# Designing a nanobody against a nuclear transport factor 2 family protein

The target, from Streptosporangiales, possibly one domain of a longer protein: MGVEQGTPEAVFHELMDLLWRGDTAGWAGLVAEDAVMEFPFAPPGAVRRLDGREAVLAYMAGVPELFEFGAKPETVVHQTTDPGRAVIEMGLSARVRATGAPYEQRYVVVLEVAQGRVTSYRDYWDPLVAQAAGVGA

The starting nanobody: QVQLQESGGGLVQAGGSLRLSCAASGSTSSILNMGWYRQAPGKLRELVAAIARNGATIYADSVKGRFTISRDNAKNTVYLQMNSLKAEDTAVYYCNAYAARNPYLGEYWGQGTQVTVSS

Modelled complex:
């Protein structure tokens, strides 16, 4: 099934393609100049909010250094009545590069898109799973 | 744990130059990138420049061509050379680092250093 250009679903799929091939500059290029990225469940000391495309780029440049990604996940997209907003569920299978430990995380993303670019990316992940993976192998 | 200490702020005339330094200590091998943000009164904190472990740099459009970020890996220190300073560059400048706290990125900030550009 084809995905219409510029929708939250289309933008999210492109973001995942970019991330899985290691193109974090391309990833940030789909983010609006004044976008906000948030991590509401991130534990103390972790990044919780990024204001603007350049901050997002600085953050995303570090992500491939944390993980060796497994297979690209299947996603479930819940389109809201607002055509620019969707809620995405996905799972991640990866290894933590520093320790080799497996990392099996689930995400819920509240995504807002305007004119084909991300304006808001609210990224919910389970801090208890993250904590357990940080204790290591 | 990473600790960041800024230096080099102060008062300078428009058109002048300053060099900011930020020394990192603690778990410095975990640092993935370092950079500078600034915050003027009543404004949001904004990225000025960042430099990744591999030397790649990012600049805000407002400073491109005037500011240069560089790093000395042996000293775990980053520098911001600020040339052709303008009144709108007046702000508190904060050193920032993103460091691996596997499996997520940790965020570390210095206490800030004031830069004031007079006309």
């Amino acid at each position: 099934m084809g995905v219409e250009q510029g929708t939250p679903e289309a933008v999210f799929h492109e973001l995942m393609d970019l991330l899985w091939r290691g193109d974090t500059a391309g990833w940030a290029g789909l983010v609006a100049e004044d976008a906000v990225m948030e991590f509401p469940f991130a534990p103390p000391g972790a990044v919780r909010r990024l204001d603007g495309r350049e901050a997002v780029l600085a953050y995303m440049a570090g992500v491939p250094e944390l993980f060796e990604f497994g297979a690209k996940p299947e996603t479930v997209v819940h389109q809201t009545t607002d055509p620019g907003r969707a809620v995405i569920e996905m799972g991640l299978s990866a290894r933590v590069r520093a320790t080799g430990a497996p990392y099996e995380q689930r995400y819920v993303v509240v995504l807002e898109v305007a004119q084909g670019r991300v304006t808001s990316y609210r990224d919910y992940w389970d801090p208890l799973v993250a904590q357990a993976a940080g204790v290591g192998a | 744990q990473v600790q960041l200490q800024e230096s080099g702020g102060g008062l300078v005339q428009a058109g002048g130059s300053l060099r900011l330094s930020c020394a990192a200590s603690g778990s410095t091998s975990s640092i993935l990138n370092m950079g500078w943000y600034r915050q003027a009164p009543g404004k949001l904190r904004e990225l000025v420049a960042a430099i990744a472990r591999n030397g790649a740099t990012i600049y805000a459009d407002s400073v491109k061509g005037r500011f240069t970020i560089s790093r000395d890996n042996a000293k775990n220190t980053v520098y911001l050379q600020m040339n052709s300073l303008k009144a709108e560059d007046t702000a508190v400048y904060y050193c920032n680092a993103y460091a691996a706290r596997n499996p997520y990125l940790g965020e570390y900030w210095g206490q800030g250093t004031q830069v004031t550009v007079s006309s």

The site includes the target's helical stretches E54 to L66 and A130 to G134, strand residues F67, V96 and Y103, and loop residues P43 to V47 and W125. Numbering runs sequentially along each chain, not by an antibody scheme, and replacements are always in the binder. Every structure and change in binding here is computed, not measured.

## The tip of CDR3

Binder Y104 packs on target P43, A46 and W125, while L105 lies against target Y59, G62 and L66 and shares a backbone hydrogen bond with V47. Do Y104E and L105A together strengthen or weaken the complex? They are predicted to weaken it greatly, and no reliable pose emerges. Losing two large side chains from a mostly nonpolar surface is the likely cause, though their shares cannot be separated.

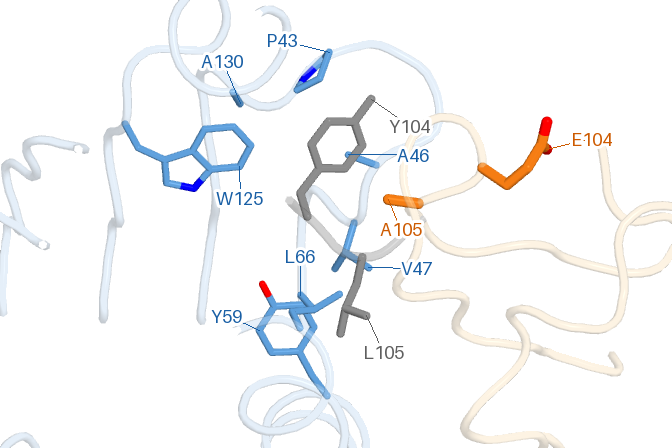
Y104E and L105A overlaid on the earlier pose near target P43, W125 and L66, with old side chains gray, new ones orange and target residues blue. These views use one predicted model apiece and draw its polar contacts as dashes; the text counts only contacts that most of the models share.

Binder P103 touches target F67, Y103, A130 and A133. Does binding go down after P103A? No, it is predicted to go up, and the replacement is kept. Alanine gives up A133 but forms a backbone hydrogen bond with A130, plausibly through the amide hydrogen that proline lacks.

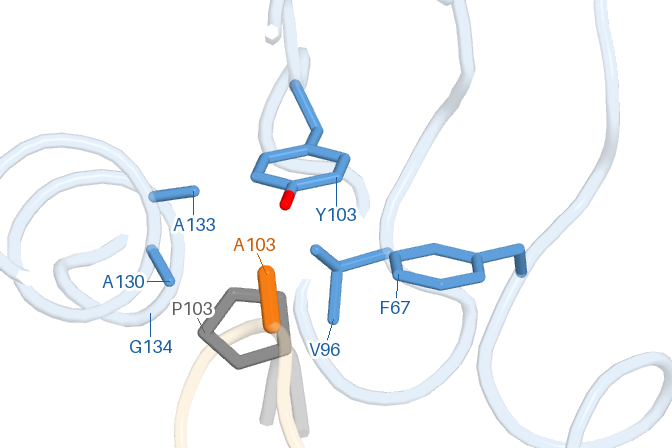
P103A beside target F67, Y103, A130 and A133.

## CDR2 and the CDR3 tip

Binder I58 rests on target E54, L57 and A58. If I58V were the only difference from the best design so far, would binding remain the same? Yes, the prediction is about level, and isoleucine stays. Valine reaches the same residues, so the extra carbon seems to add little.

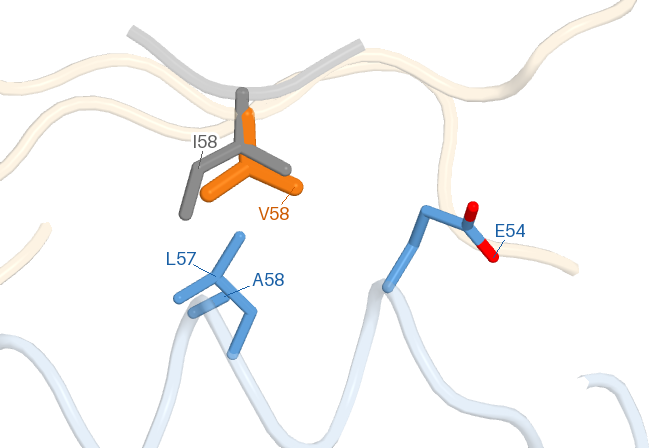
I58V beside target E54, L57 and A58.

Binder R53 forms a salt bridge with target E65. Does R53I, combined with I58L on the E54 to A58 patch, strengthen or weaken the complex? The pair is predicted to weaken it. Leucine keeps the old contacts, whereas I53 finds no lasting partner. The lost salt bridge is a plausible cause, but neither replacement is tested alone.

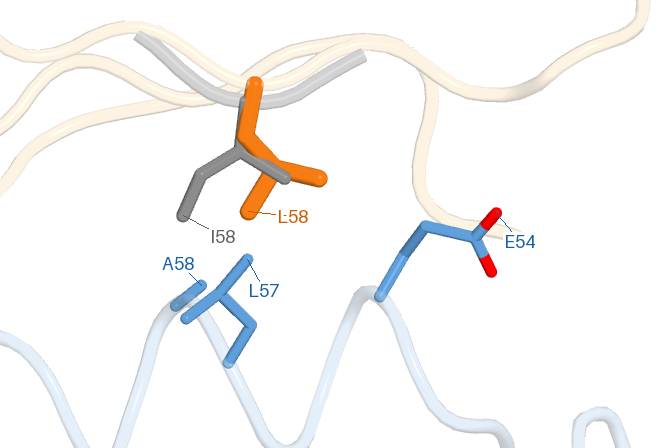
I58L beside target E54, L57 and A58.

Binder A103 sits against target F67, Y103 and A130. Does binding fall after A103M? Yes, the computed fall is large. Methionine keeps the backbone bond and also reaches target L66, V96 and A133. These contacts do not explain the loss, though the space may be too tight.

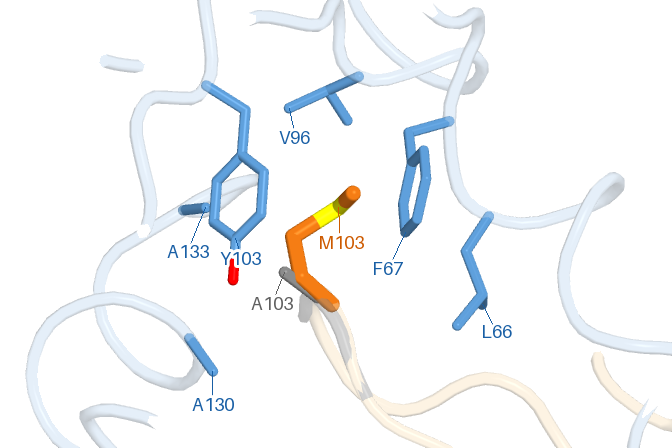
A103M among target L66, F67, V96, Y103, A130 and A133.

Binder A50 only grazes target A58. With A50W alone, would binding stay the same? No, it is expected to decrease. Tryptophan packs on target A58 and A61, but its bulk may keep the binder from settling against the helix.

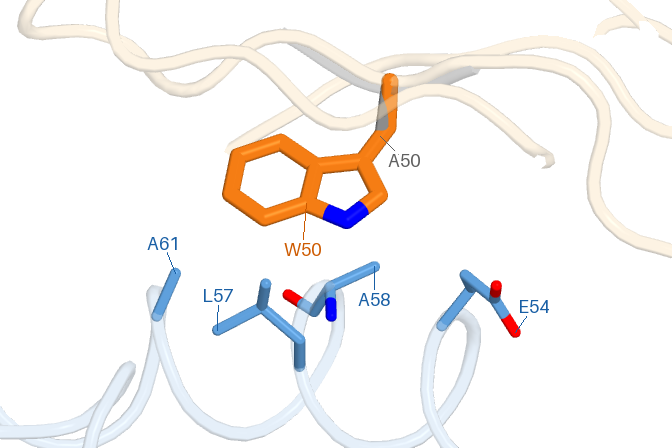
A50W near target A58 and A61.

## Along CDR3 and its neighbors

Binder L105 contacts target V47, Y59 and L66, and G106 skims target G45 to V47. Do L105W and G106P strengthen or weaken the complex? The model weakens it sharply and finds no dependable pose. A bulky ring beside a stiffened backbone may prevent the loop from fitting.

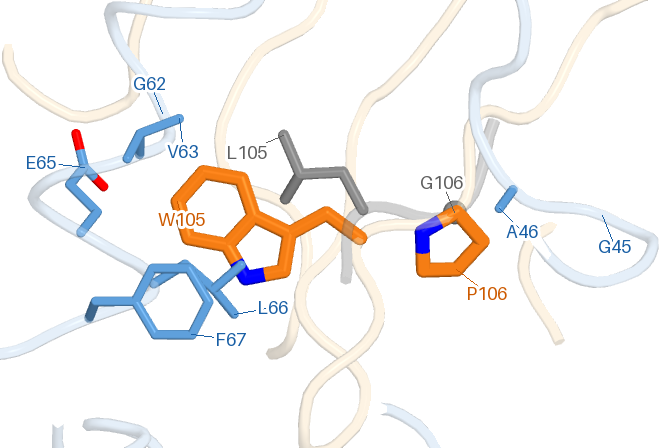
L105W and G106P overlaid on the earlier pose near target G45, A46, G62 and L66.

Binder A103 both packs on and hydrogen-bonds to target A130. Is binding lower after A103I? Yes, it is predicted to be far lower. Isoleucine adds target V96 but loses the backbone bond, while binder N102 leaves Q131 and Y104 leaves A130. The branched side chain probably displaces the loop.

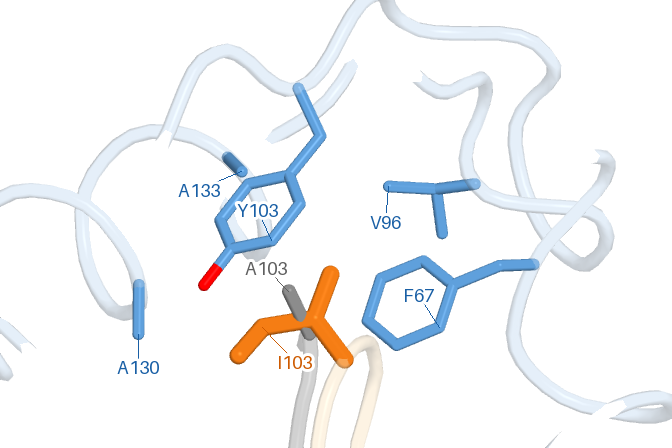
A103I beside target F67, V96, Y103 and A130.

Binder Y104 now spans target P43, A46, W125, A130 and Q131. Would Y104V leave binding unchanged? No, predicted binding decreases. Valine retains only A46 and W125, and binder A103 loses its backbone bond, although R101 gains one to target P44. The large ring appears to fill this space and steady the loop.

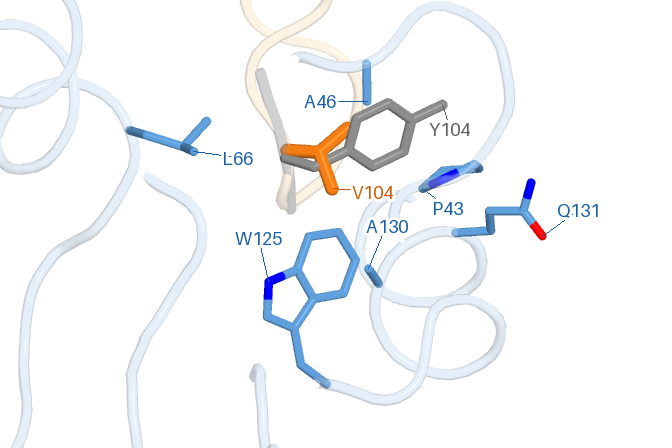
Y104V near target P43, A46, W125 and A130.

Binder Y98 packs on target V47, A58 and Y59. Does Y98L strengthen or weaken the complex? It strengthens the modelled complex and joins P103A in the best design so far. Leucine touches only target Y59. Reduced contact does not itself explain the gain, but a smaller nonpolar side chain may sit more easily here.

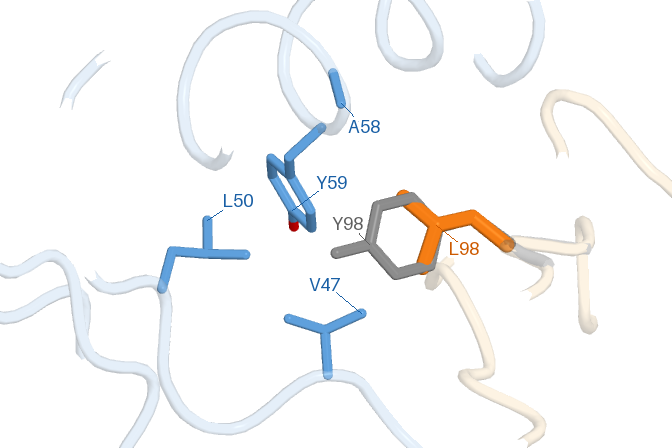
Y98L near target V47, A58 and Y59.

Binder N102 packs on target Q131 and hydrogen-bonds to the backbones of Q131 and A133. Does binding drop after N102Y? No, it is predicted to stay about level, and the candidate is set aside. Tyrosine instead packs on target A98, T99, A133, G134 and A137, which may offset the lost bonds.

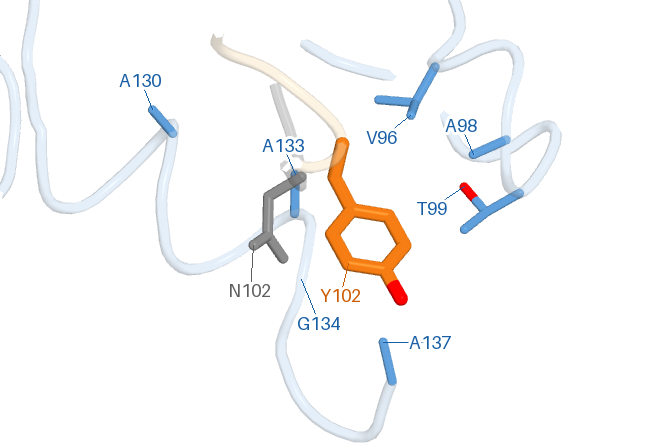
N102Y near target A98, T99, A133, G134 and A137.

Binder L105 packs between target Y59 and L66. If L105W were the sole change, would binding hold? No, a steep decrease is predicted. Tryptophan keeps the V47 backbone bond and adds target G62 and V63, but binder L32 loses G62. The rigid double ring probably crowds the helix.

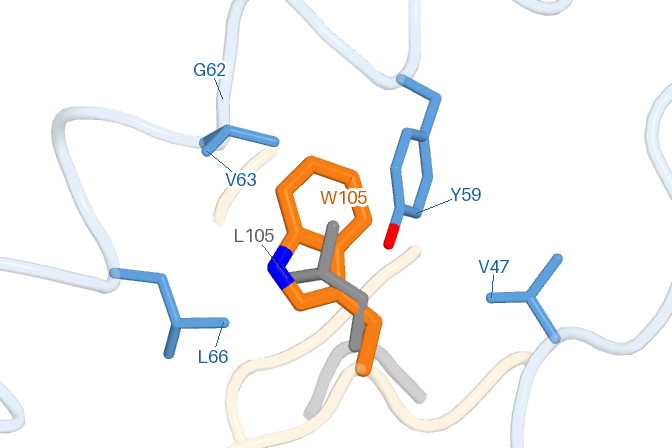
L105W against target Y59, G62, V63 and L66.

Binder G106 makes only glancing contact with target G45 to V47. Does G106F strengthen or weaken the complex? It is computed to weaken it greatly. Phenylalanine packs on G45 and A46, while binder E107 loses its backbone bond to G45 and Y104 trades A46 for a bond to target P127. The ring seems to disturb how the two loops meet.

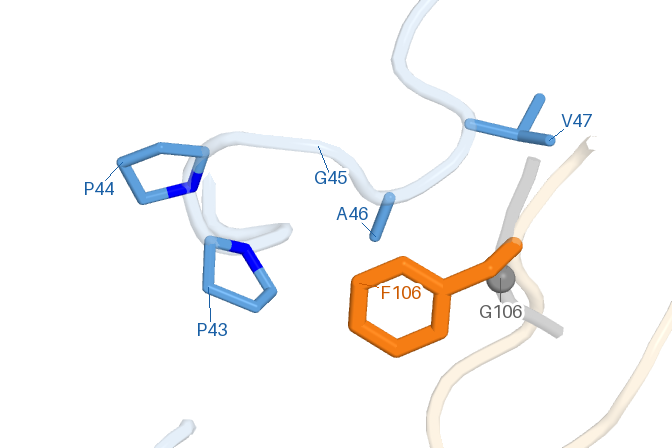
G106F beside target G45 and A46.

Binder A103 nestles against target F67, Y103 and A130. Does binding go down with A103Y? Yes, in the prediction it does. Tyrosine reaches target A133 but loses F67 and the A130 backbone bond, and binder N102 releases Q131. This again suggests limited room, though the penalty is milder than with methionine or isoleucine.

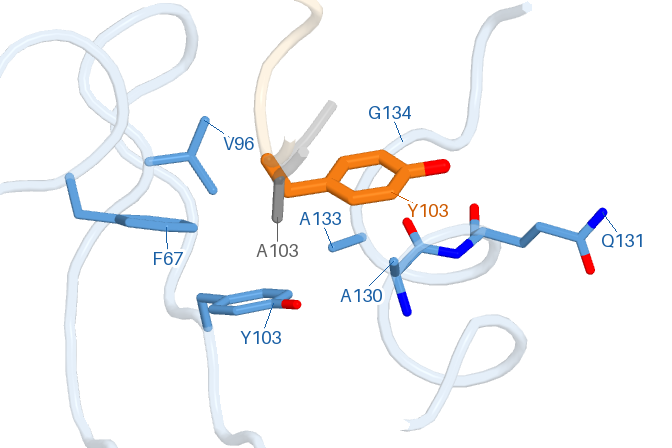
A103Y near target F67, Y103, A130 and A133.

Binder Y59 brushes target E54, and G106 brushes the G45 loop. With Y59F and G106R, would binding remain the same? Yes, roughly, by prediction, and neither is kept. Binder F59 stays marginal and R106 packs on target G45. Unless the two effects cancel, position 106 tolerates a flexible side chain better than a ring.

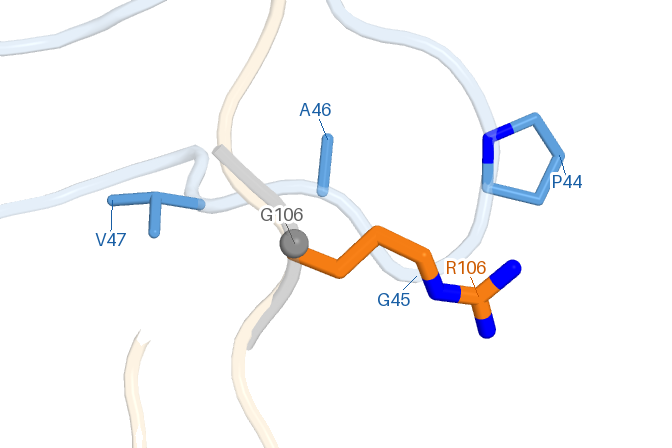
G106R beside target G45 and A46.

## CDR1 and CDR3 against the helices

Binder N33 hydrogen-bonds to the backbone of target A58, as N102 does to Q131 and A133. Do N33V and N102Y together strengthen or weaken the complex? They are predicted to strengthen it, and both are carried forward. V33 lightly touches target A58, A61 and G62, Y102 packs on Q131 and G134, and binder L32 gains L66. Since N102Y alone was level, the gain probably needs N33V, whose nonpolar side chain may suit this alanine-rich face, perhaps in concert with Y102.

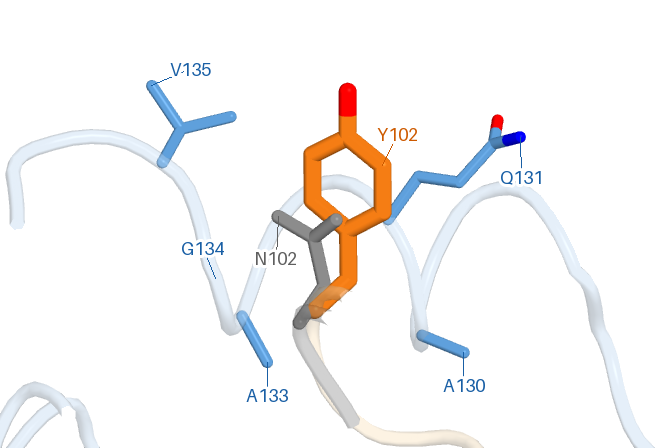
N102Y beside target Q131, A133 and G134.

Binder L32 lies on target G62, E65 and L66. Does binding fall after L32W? Yes, the predicted fall is large. Tryptophan exchanges E65 for target Y59, and binder Y37 and L47 lose their contacts with target A55 and E54. Although R53 regains its salt bridge, the ring appears to shift the whole binder unfavorably.

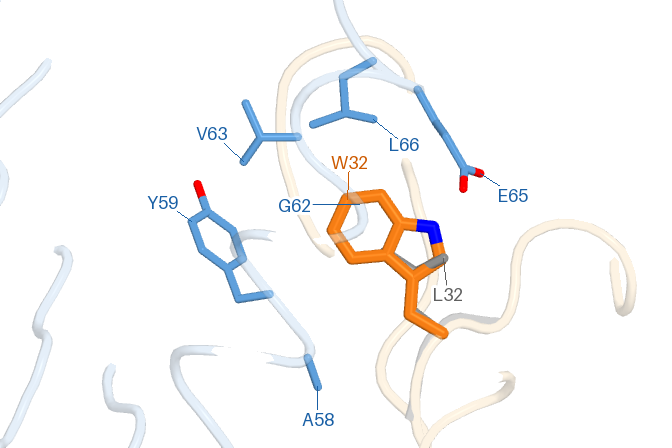
L32W near target Y59, G62, E65 and L66, with the old binder overlaid on the new pose.

Binder L105 still packs on target Y59 and L66 and bonds to V47. Would binding be the same with L105M alone? Yes, it is expected to be much the same, so leucine stays. Methionine keeps the backbone bond and Y59, swapping L66 for G62 and V63. Its flexible chain probably adapts where tryptophan cannot.

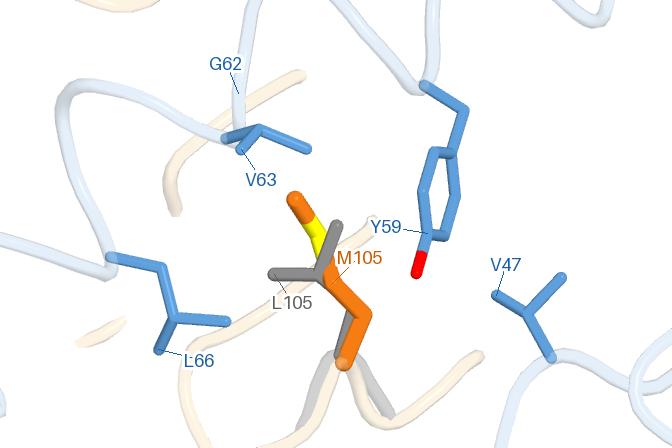
L105M against target Y59, G62 and V63.

## What this target wants

The best design overall carries N33V, Y98L, N102Y and P103A, and is predicted to bind far better than the start: QVQLQESGGGLVQAGGSLRLSCAASGSTSSILVMGWYRQAPGKLRELVAAIARNGATIYADSVKGRFTISRDNAKNTVYLQMNSLKAEDTAVYYCNALAARYAYLGEYWGQGTQVTVSS

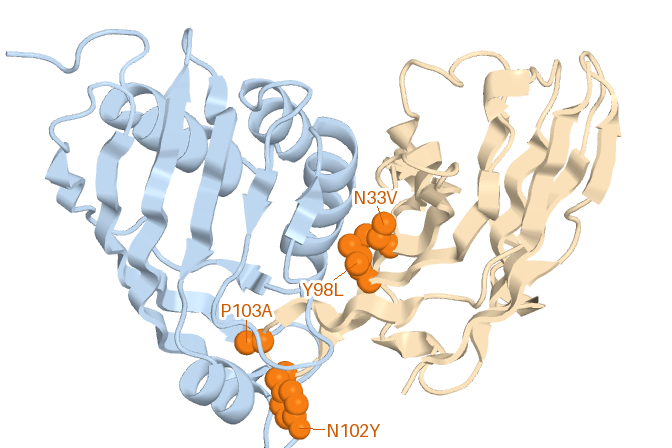
The final complex, with the target pale blue, the binder pale orange and the side chains that differ from the start as orange spheres.

The predictions favor an interface carried by binder positions 103 to 107, with backbone hydrogen bonds from A103, L105 and E107 to target A130, V47 and G45. They favor alanine at 103, the large tyrosine ring at 104 against target P43, A46 and W125, and leucine or methionine at 105. Glycine suits 106, where arginine may also be tolerated.

Along the target's E54 to L66 helix, they favor modest nonpolar side chains: leucine at binder 32 and 98, alanine at 50, and isoleucine or valine at 58. Valine at 33 is favored alongside tyrosine at 102, and R53 is prudent to retain.

They disfavor tryptophan at binder 32, 50 and 105, phenylalanine at 106, valine at 104, and each larger residue tried at 103. On this surface, touching more of the target often comes with weaker predicted binding.